# A nanobody against a MerR family protein: recognition around a helical arginine

An arginine projects from a helix at the heart of this site, offering a charged tip for pairing and a long aliphatic stem for packing. It belongs to the target, a probable transcriptional regulator of the MerR family from Alphaproteobacteria. The binder was a nanobody of 123 residues.

Target sequence: MDDDGEGKLLAISEMSDLFGVTLRTLRFYEEKGLINPVRKGARRFYTSRDVGRMRVILQAKKIGLTLVEIRRVIKLVEGGAPRRDQLLELKSICATQQDLLREQHALLQEQVAEVDSVVDSLEKLIAAS

Starting nanobody: EVQLLESGGGEVQPGGSLRLSCAASGFTLSDYFMSWYRQAPGKQREWVSSIYEQGGALYAESVKGRFTISRDNAKNTLYLQMSSLRAEDTAVYYCATPPYIPAFVPLDEILYWGQGTLVTVKP

Predicted structure:
């Protein structure tokens, strides 16, 4: 629990340092409506909600969710549904991604096996030359 | 089974230093969001500091510049280095984590707390 009130604001450089992301990345997520900093003149300041959203965005991106899916996850987390319903829907979203990633992994393993066979064949041809 | 065990508390003079430890078992705490909280007698539990999955840290304004949160992945242990201690820092200190499931779980659902360690800063 680090939501110690709305008065805790981070500058863009502090947000960048906290999450190890570029300023360009932060501006991109703002442009896409995923984070919504408060403006004080020309400067951007990020709230505790933006910090929480950034945690969600980075993990969702790490497992390969699209921006549309990330937006859905954020709405789900923030939406106030009963905890069990939130967890079931999060599980559904992640299980779908798990299936996709496992399929991609299997296809990559097939490609590696094919390349291994080609390299083995080339080695034998080289040795016979 | 998840367990958090705080240690390192004790009595200290104003201006002194202490290092609190939180040994985690039942999960690997590296790359997890972890926090320190404290509760002074007669007061509500208040947030002190958090370390984020990427290693970045935030501090309550009352402790910024005096306290440092860190972790040692090899020992699966969270630390709070406290310096320039004041009487108002007297409290039972707790480490805390949401479920050890990924960041999608809402942060306001802290399910695992340690038993706490008492820090007393003499008047």
């Amino acid at each position: 629990m680090d939501d110690d009130g709305e008065g805790k604001l981070l500058a863009i450089s502090e947000m960048s340092d906290l999450f190890g992301v570029t300023l360009r990345t932060l501006r991109f997520y703002e442009e896409k409506g995923l984070i919504n900093p408060v403006r004080k003149g020309a400067r951007r300041f990020y709230t505790s909600r933006d910090v929480g959203r950034m945690r969600v965005i980075l993990q969702a991106k790490k497992i390969g969710l699209t921006l549309v899916e990330i937006r859905r996850v954020i709405k789900l987390v923030e939406g106030g549904a009963p905890r069990r319903d939130q967890l079931l829907e999060l599980k559904s979203i992640c299980a779908t991604q798990q299936d996709l990633l496992r399929e991609q992994h299997a296809l990559l393993q097939e490609q590696v096996a094919e390349v291994d066979s080609v390299v083995d064949s080339l080695e034998k041809l080289i040795a016979a030359s | 089974e998840v367990q958090l065990l705080e240690s390192g508390g004790g009595e200290v003079q104003p201006g002194g230093s202490l290092r609190l430890s939180c040994a985690a078992s039942g999960f690997t705490l590296s790359d997890y969001f972890m926090s320190w909280y404290r509760q002074a007698p007669g007061k509500q539990r208040e947030w002190v500091s958090s370390i984020y999955e990427q290693g970045g840290a935030l501090y309550a304004e009352s402790v910024k510049g005096r306290f440092t949160i860190s972790r040692d992945n090899a020992k699966n242990t969270l630390y709070l280095q406290m310096s320039s201690l004041r009487a108002e820092d007297t409290a039972v200190y707790y480490c805390a984590t949401p479920p050890y499931i990924p960041a999608f779980v809402p942060l306001d659902e802290i399910l695992y707390w340690g038993q706490g360690t008492l820090v007393t800063v003499k008047p």

Structures and outcomes alike were computed: a prediction, not an assay, settled each comparison. Residues are numbered sequentially along each chain, without an antibody numbering scheme.

At the start, target R55 was surrounded by the binder's F33 from CDR1, Y52 and E53 from CDR2, and A103 from CDR3. CDR2 also covered target L18 and F19, while CDR3 reached a largely nonpolar patch that included target V56, I63 and V73. Each step altered the best design so far, called the incumbent, and was judged against it.

## Step 1: F33->L/P102->T

Binder F33 lay against target R55, and P102 in CDR3 rested on target Q59. With both changes, the nanobody was predicted to bind more strongly, and it became the incumbent.

L33 kept the contact with R55, T102 formed a hydrogen bond to Q59, and binder A103 gained packing against target V56. A hydroxyl plausibly suited the glutamine amide better than a proline ring did, although neither change was tested alone.

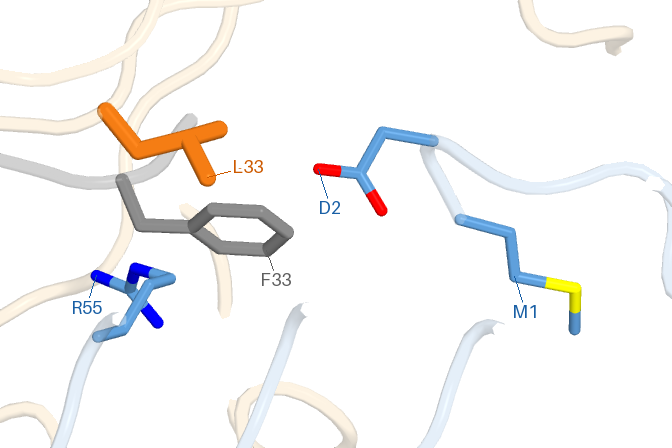
F33->L beside target M1, D2 and R55, with the old side chain in gray, the new one in orange and target residues in blue. These views use one predicted model apiece and draw its polar contacts as dashes; a bond that most other predictions lack is treated as absent in the text.

## Step 2: G56->I

G56 in CDR2 shared a backbone-to-backbone hydrogen bond with target L18. Per the model, binding after the change moved sharply downward, and the incumbent stayed.

The variant could not be placed reliably on the target. Glycine allows two backbones to approach closely, and a bulky, branched side chain probably obstructed that approach.

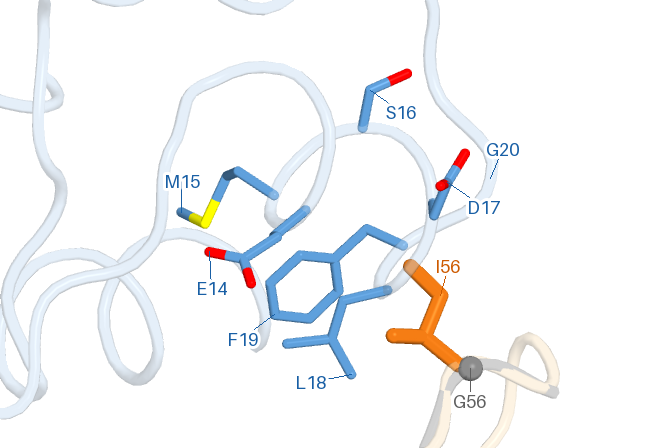
G56->I laid onto the earlier design's pose, near target D17, L18 and F19.

## Step 3: E53->W/L107->D

Binder E53 formed a salt bridge with target R55, which L107 in CDR3 only grazed. Given these changes, the nanobody was expected to bind far worse, and neither was kept.

No dependable pose emerged. Replacing the arginine's charge partner with a large neutral ring was a likely cause, but the new aspartate may also have contributed.

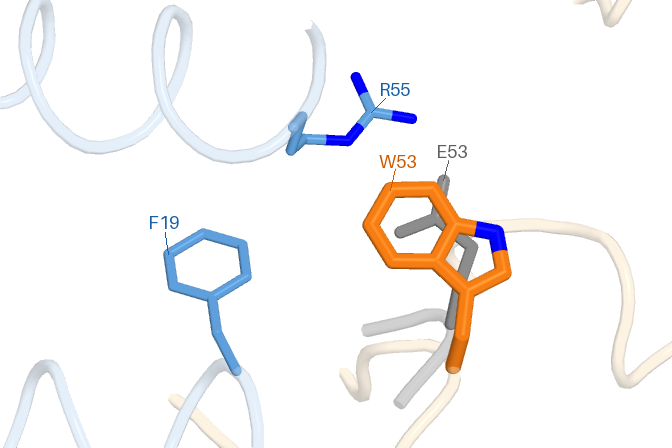
E53->W superimposed on the earlier design's pose, with target F19 and R55.

## Step 4: Y52->R/Y59->V

In CDR2, Y52 packed against target L18, F19, V51 and R55, while Y59 brushed target K8. So altered, the binder was predicted to bind much less strongly and was set aside.

Its position on the target was uncertain. An arginine at position 52 would bring positive charge among nonpolar residues and next to R55, which suggested a mismatch, though the valine's share was unknown.

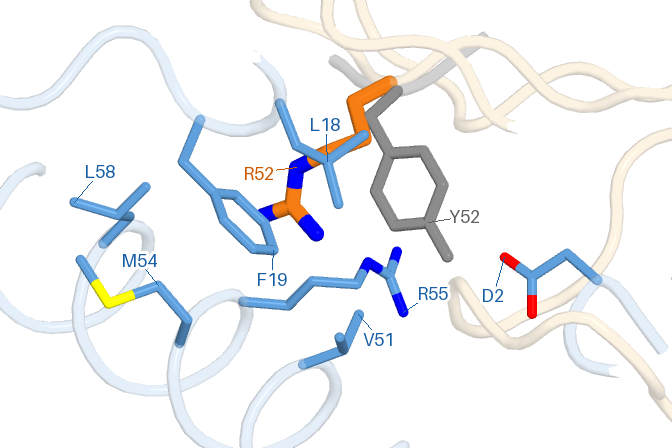
Y52->R laid onto the earlier design's pose, among target L18, F19, V51 and R55.

## Step 5: S50->T/Y59->I

S50 in CDR2 had no consistent target contact, and binder Y59 only skimmed target K8. Modelled binding moved neither appreciably up nor down, so the incumbent was retained.

T50 just reached target D2, and I59 kept the faint contact with K8. Binder K64 no longer lay near the like charge of K8, but this brought no evident gain. Both changed side chains appeared peripheral.

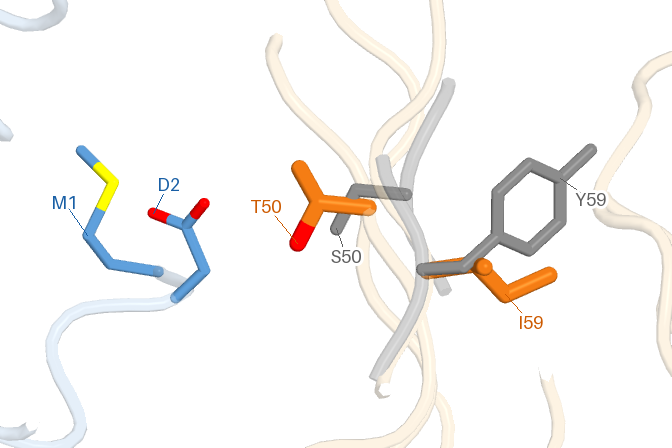
S50->T/Y59->I with target M1 and D2.

## Step 6: I101->K/D108->Q

In CDR3, I101 made a backbone hydrogen bond to target Q59, and D108 had no stable partner on the target. Given the pair, the nanobody was expected to bind better, and both changes were carried forward.

K101 touched Q59 only lightly, and Q108 still lacked a steady contact, so the contacts did not explain the gain. Both changes made the loop more positive, which may have mattered at longer range.

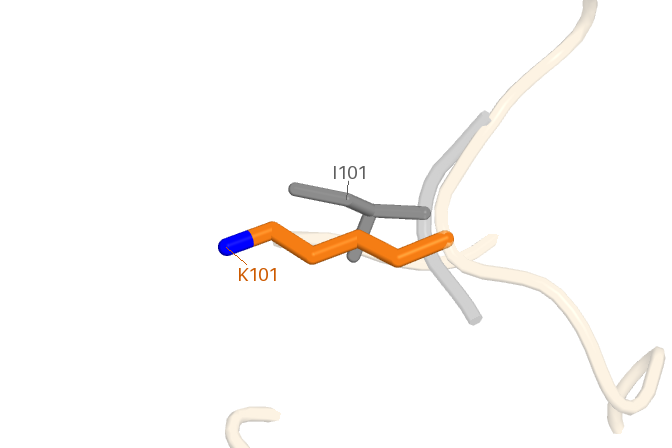
I101->K, with no target residue close enough to be drawn.

## Step 7: L58->A/Q108->D

The binder's L58, in CDR2, lay against target L10 and L18, whereas Q108 had no regular contact. With these changes, the design was predicted to bind less strongly and was not adopted.

A58 scarcely reached L18, binder G56 lost its backbone hydrogen bond to that residue, and the restored D108 grazed target R83. Shortening the leucine probably loosened this edge of CDR2, although reversing part of step 6 could also have had a cost.

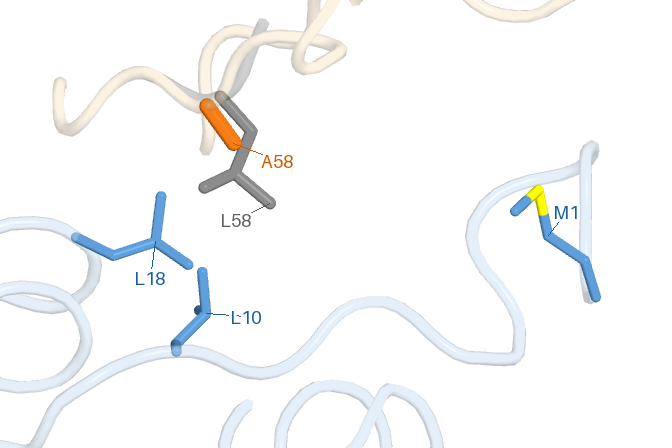
L58->A on the binder, beside target M1, L10 and L18.

## Step 8: E53->P/L58->I

Binder E53 paired with target R55, and binder L58 covered target L10 and L18. Computed binding moved steeply downward, leaving the incumbent in place.

P53 made no lasting target contact, and I58 packed against L18 alone. The backbone bond from binder G56 disappeared, as did the contact of binder Q54 with the target's own L58. Beyond the lost salt bridge, either proline's rigidity or isoleucine's branching may have distorted CDR2.

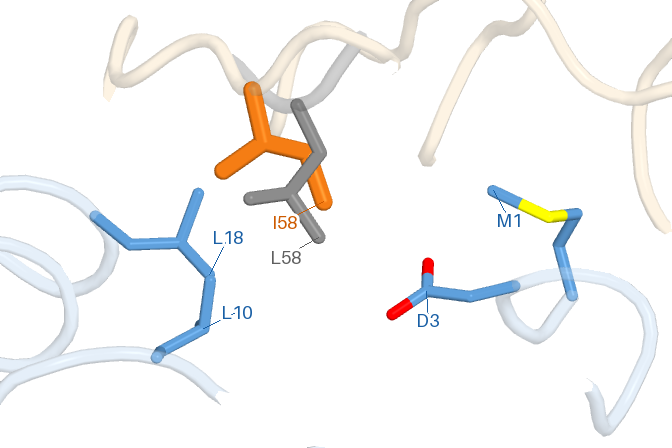
L58->I on the binder, with target M1, D3, L10 and L18.

## Step 9: G56->L

The incumbent's G56 still held the backbone of target L18 through a hydrogen bond. Given leucine there, the nanobody was expected to bind far worse, and glycine stayed.

As with isoleucine, no trustworthy pose was found. Leucine branches farther from the backbone, so the shared problem was probably bulk itself, or the loss of a conformation that glycine adopts easily.

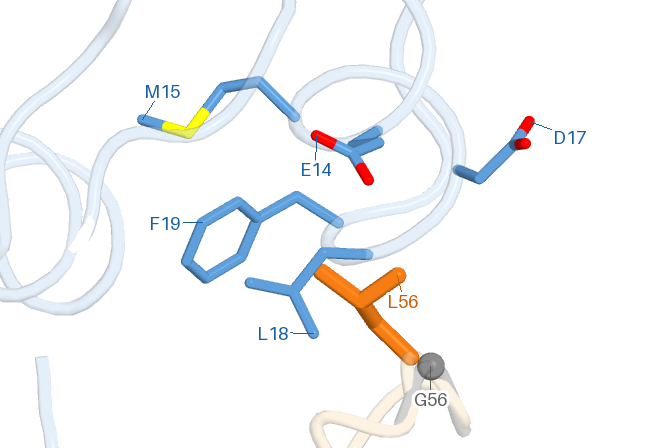
G56->L superimposed on the earlier design's pose, near target D17, L18 and F19.

## Step 10: L33->I/F104->V

Binder L33 leaned on target R55, while F104 in CDR3 nestled among target V56, Q59, A60, I63, V73 and C94. With both replaced, the design was predicted to bind much less strongly and was dropped.

I33 still packed against R55, but V104 made only glancing contacts in the nonpolar patch. Valine seemed too small to fill the space left by the ring, although a cost from I33 could not be excluded.

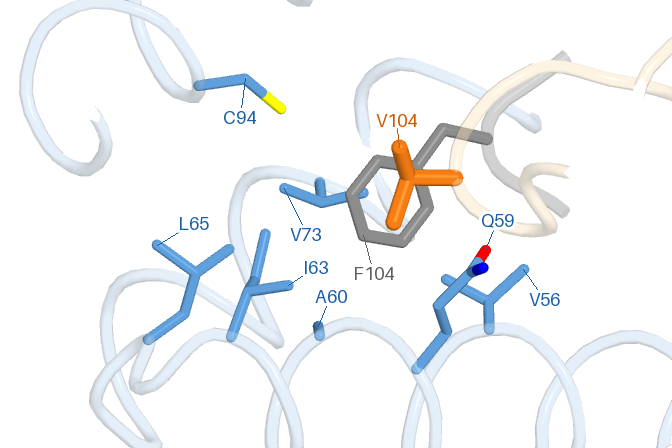
F104->V among target V56, Q59, A60, I63, V73 and C94.

## Step 11: Y52->F

This change removed only the hydroxyl of binder Y52, whose side chain met target L18, F19, V51 and R55. Per the model, binding stayed about level, and tyrosine was retained.

F52 preserved the same contacts, suggesting that the ring did the work and the hydroxyl added little.

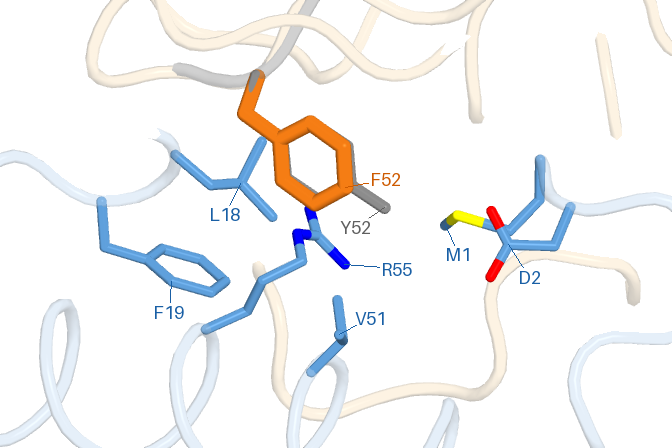
Y52->F beside target L18, F19, V51 and R55.

## Step 12: Y52->Q

The same binder tyrosine, set against target L18, F19, V51 and R55, was exchanged for a flexible amide. Given glutamine, the nanobody was expected to bind far worse, and the change was discarded.

Q52 kept L18 and R55, even forming a hydrogen bond to the arginine, but lost F19 and V51. Binder A103 also traded packing against target V56 for Q59. The new polar bond apparently could not replace a broad aromatic surface.

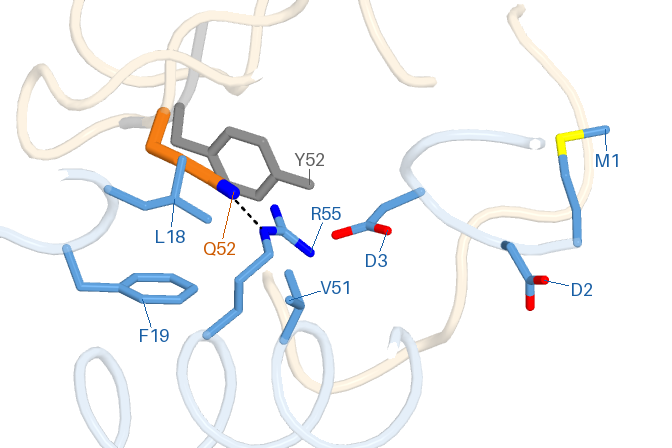
Y52->Q with target L18, F19, V51 and R55.

## Step 13: K101->D/A103->S

Binder K101 lightly touched target Q59, while A103 packed against target R55 and V56 and made a backbone hydrogen bond to Q59. Modelled binding moved far downward, and the incumbent stood.

The variant nevertheless gained hydrogen bonds: D101 bonded to Q59 through its backbone, and S103 added bonds to Q59 and the backbone of R55. The pose also shifted. Burying a hydroxyl or reversing the charge at 101 may have cost more than those bonds returned, but the contacts alone did not account for the loss.

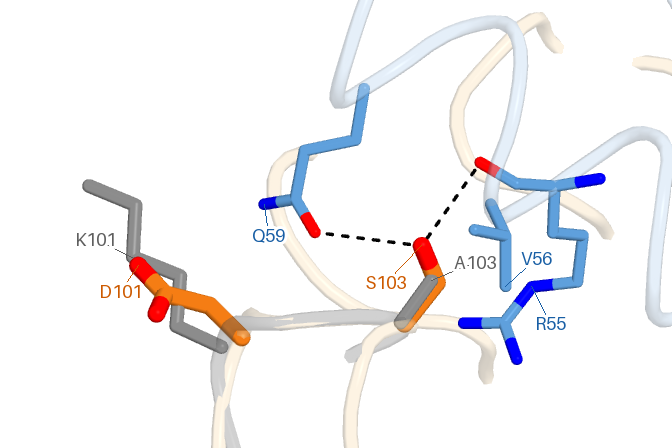
K101->D/A103->S beside target R55, V56 and Q59.

## Step 14: L107->G

In the incumbent, L107 of CDR3 had no persistent target contact. With its side chain removed, the nanobody was predicted to bind more strongly, and this variant became the incumbent.

G107 lay just within reach of target V77 and R83. Such faint contacts explained little, but glycine may have let the loop settle closer to the target.

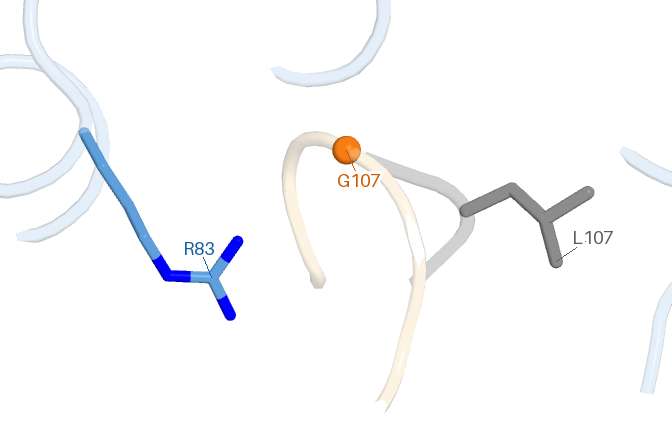
L107->G near target R83, with the old binder laid onto the new pose.

## Step 15: Y59->E

Binder Y59 now made a backbone hydrogen bond to target K8. Given glutamate, the design was expected to bind about the same, and the change was not kept.

E59 preserved that bond, as suited an interaction made by the main chain. Its negative charge brought no evident benefit from the nearby lysine.

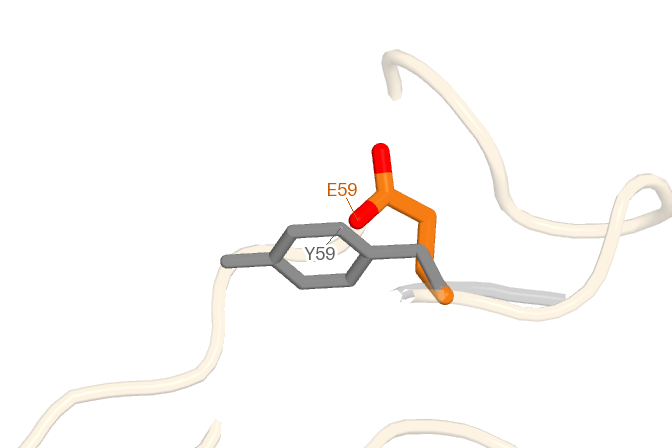
Y59->E, with no target residue near enough to be drawn.

## The resulting design: F33->L/I101->K/P102->T/L107->G/D108->Q

The best design was that of step 14, which also carried the changes from steps 1 and 6. It was predicted to bind far better than the start, and its interface was modelled with confidence.

Final sequence: EVQLLESGGGEVQPGGSLRLSCAASGFTLSDYLMSWYRQAPGKQREWVSSIYEQGGALYAESVKGRFTISRDNAKNTLYLQMSSLRAEDTAVYYCATPPYKTAFVPGQEILYWGQGTLVTVKP

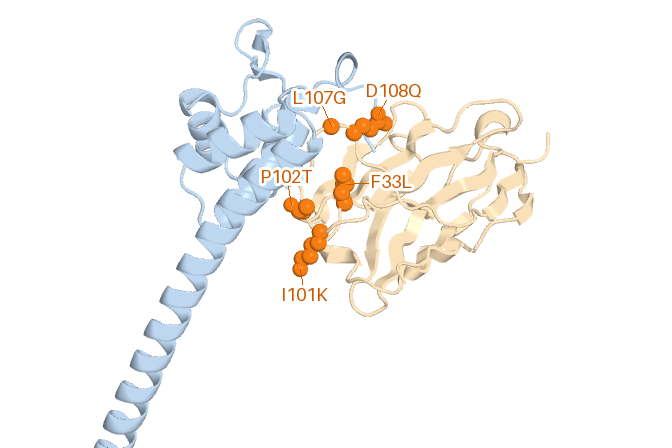
The whole final complex, with the target in pale blue, the binder in pale orange and the side chains that differ from the start as orange spheres.

## What the predictions favored

Around target R55, the predictions favored an aromatic ring at binder position 52, where tyrosine and phenylalanine served about equally, and a glutamate at 53 for the salt bridge. Beside target L18, they favored glycine at 56 and leucine at 58. The evidence for positions 53 and 58 came only from paired changes.

In CDR3, the preferred design placed a small alanine at 103 against target R55 and V56, a large hydrophobic ring at 104 in the nonpolar patch, and a hydrogen-bonding threonine at 102 beside target Q59. These residues, like L33, K101 and Q108, were also assessed only in pairs, whereas glycine at 107 helped on its own. Binder P106, never varied, extended the packing to target V77, Q86, L87 and L90. In CDR2, by contrast, position 59 tolerated side chains as different as isoleucine and glutamate.

The predictions argued most directly against bulk at binder position 56 and a polar replacement for the ring at 52. They also disfavored variants that removed the acid at 53, shortened the side chain at 58 or 104, or combined an acid at 101 with serine at 103. Across the series, they favored well-fitted nonpolar packing around the salt bridge more consistently than added hydrogen bonds.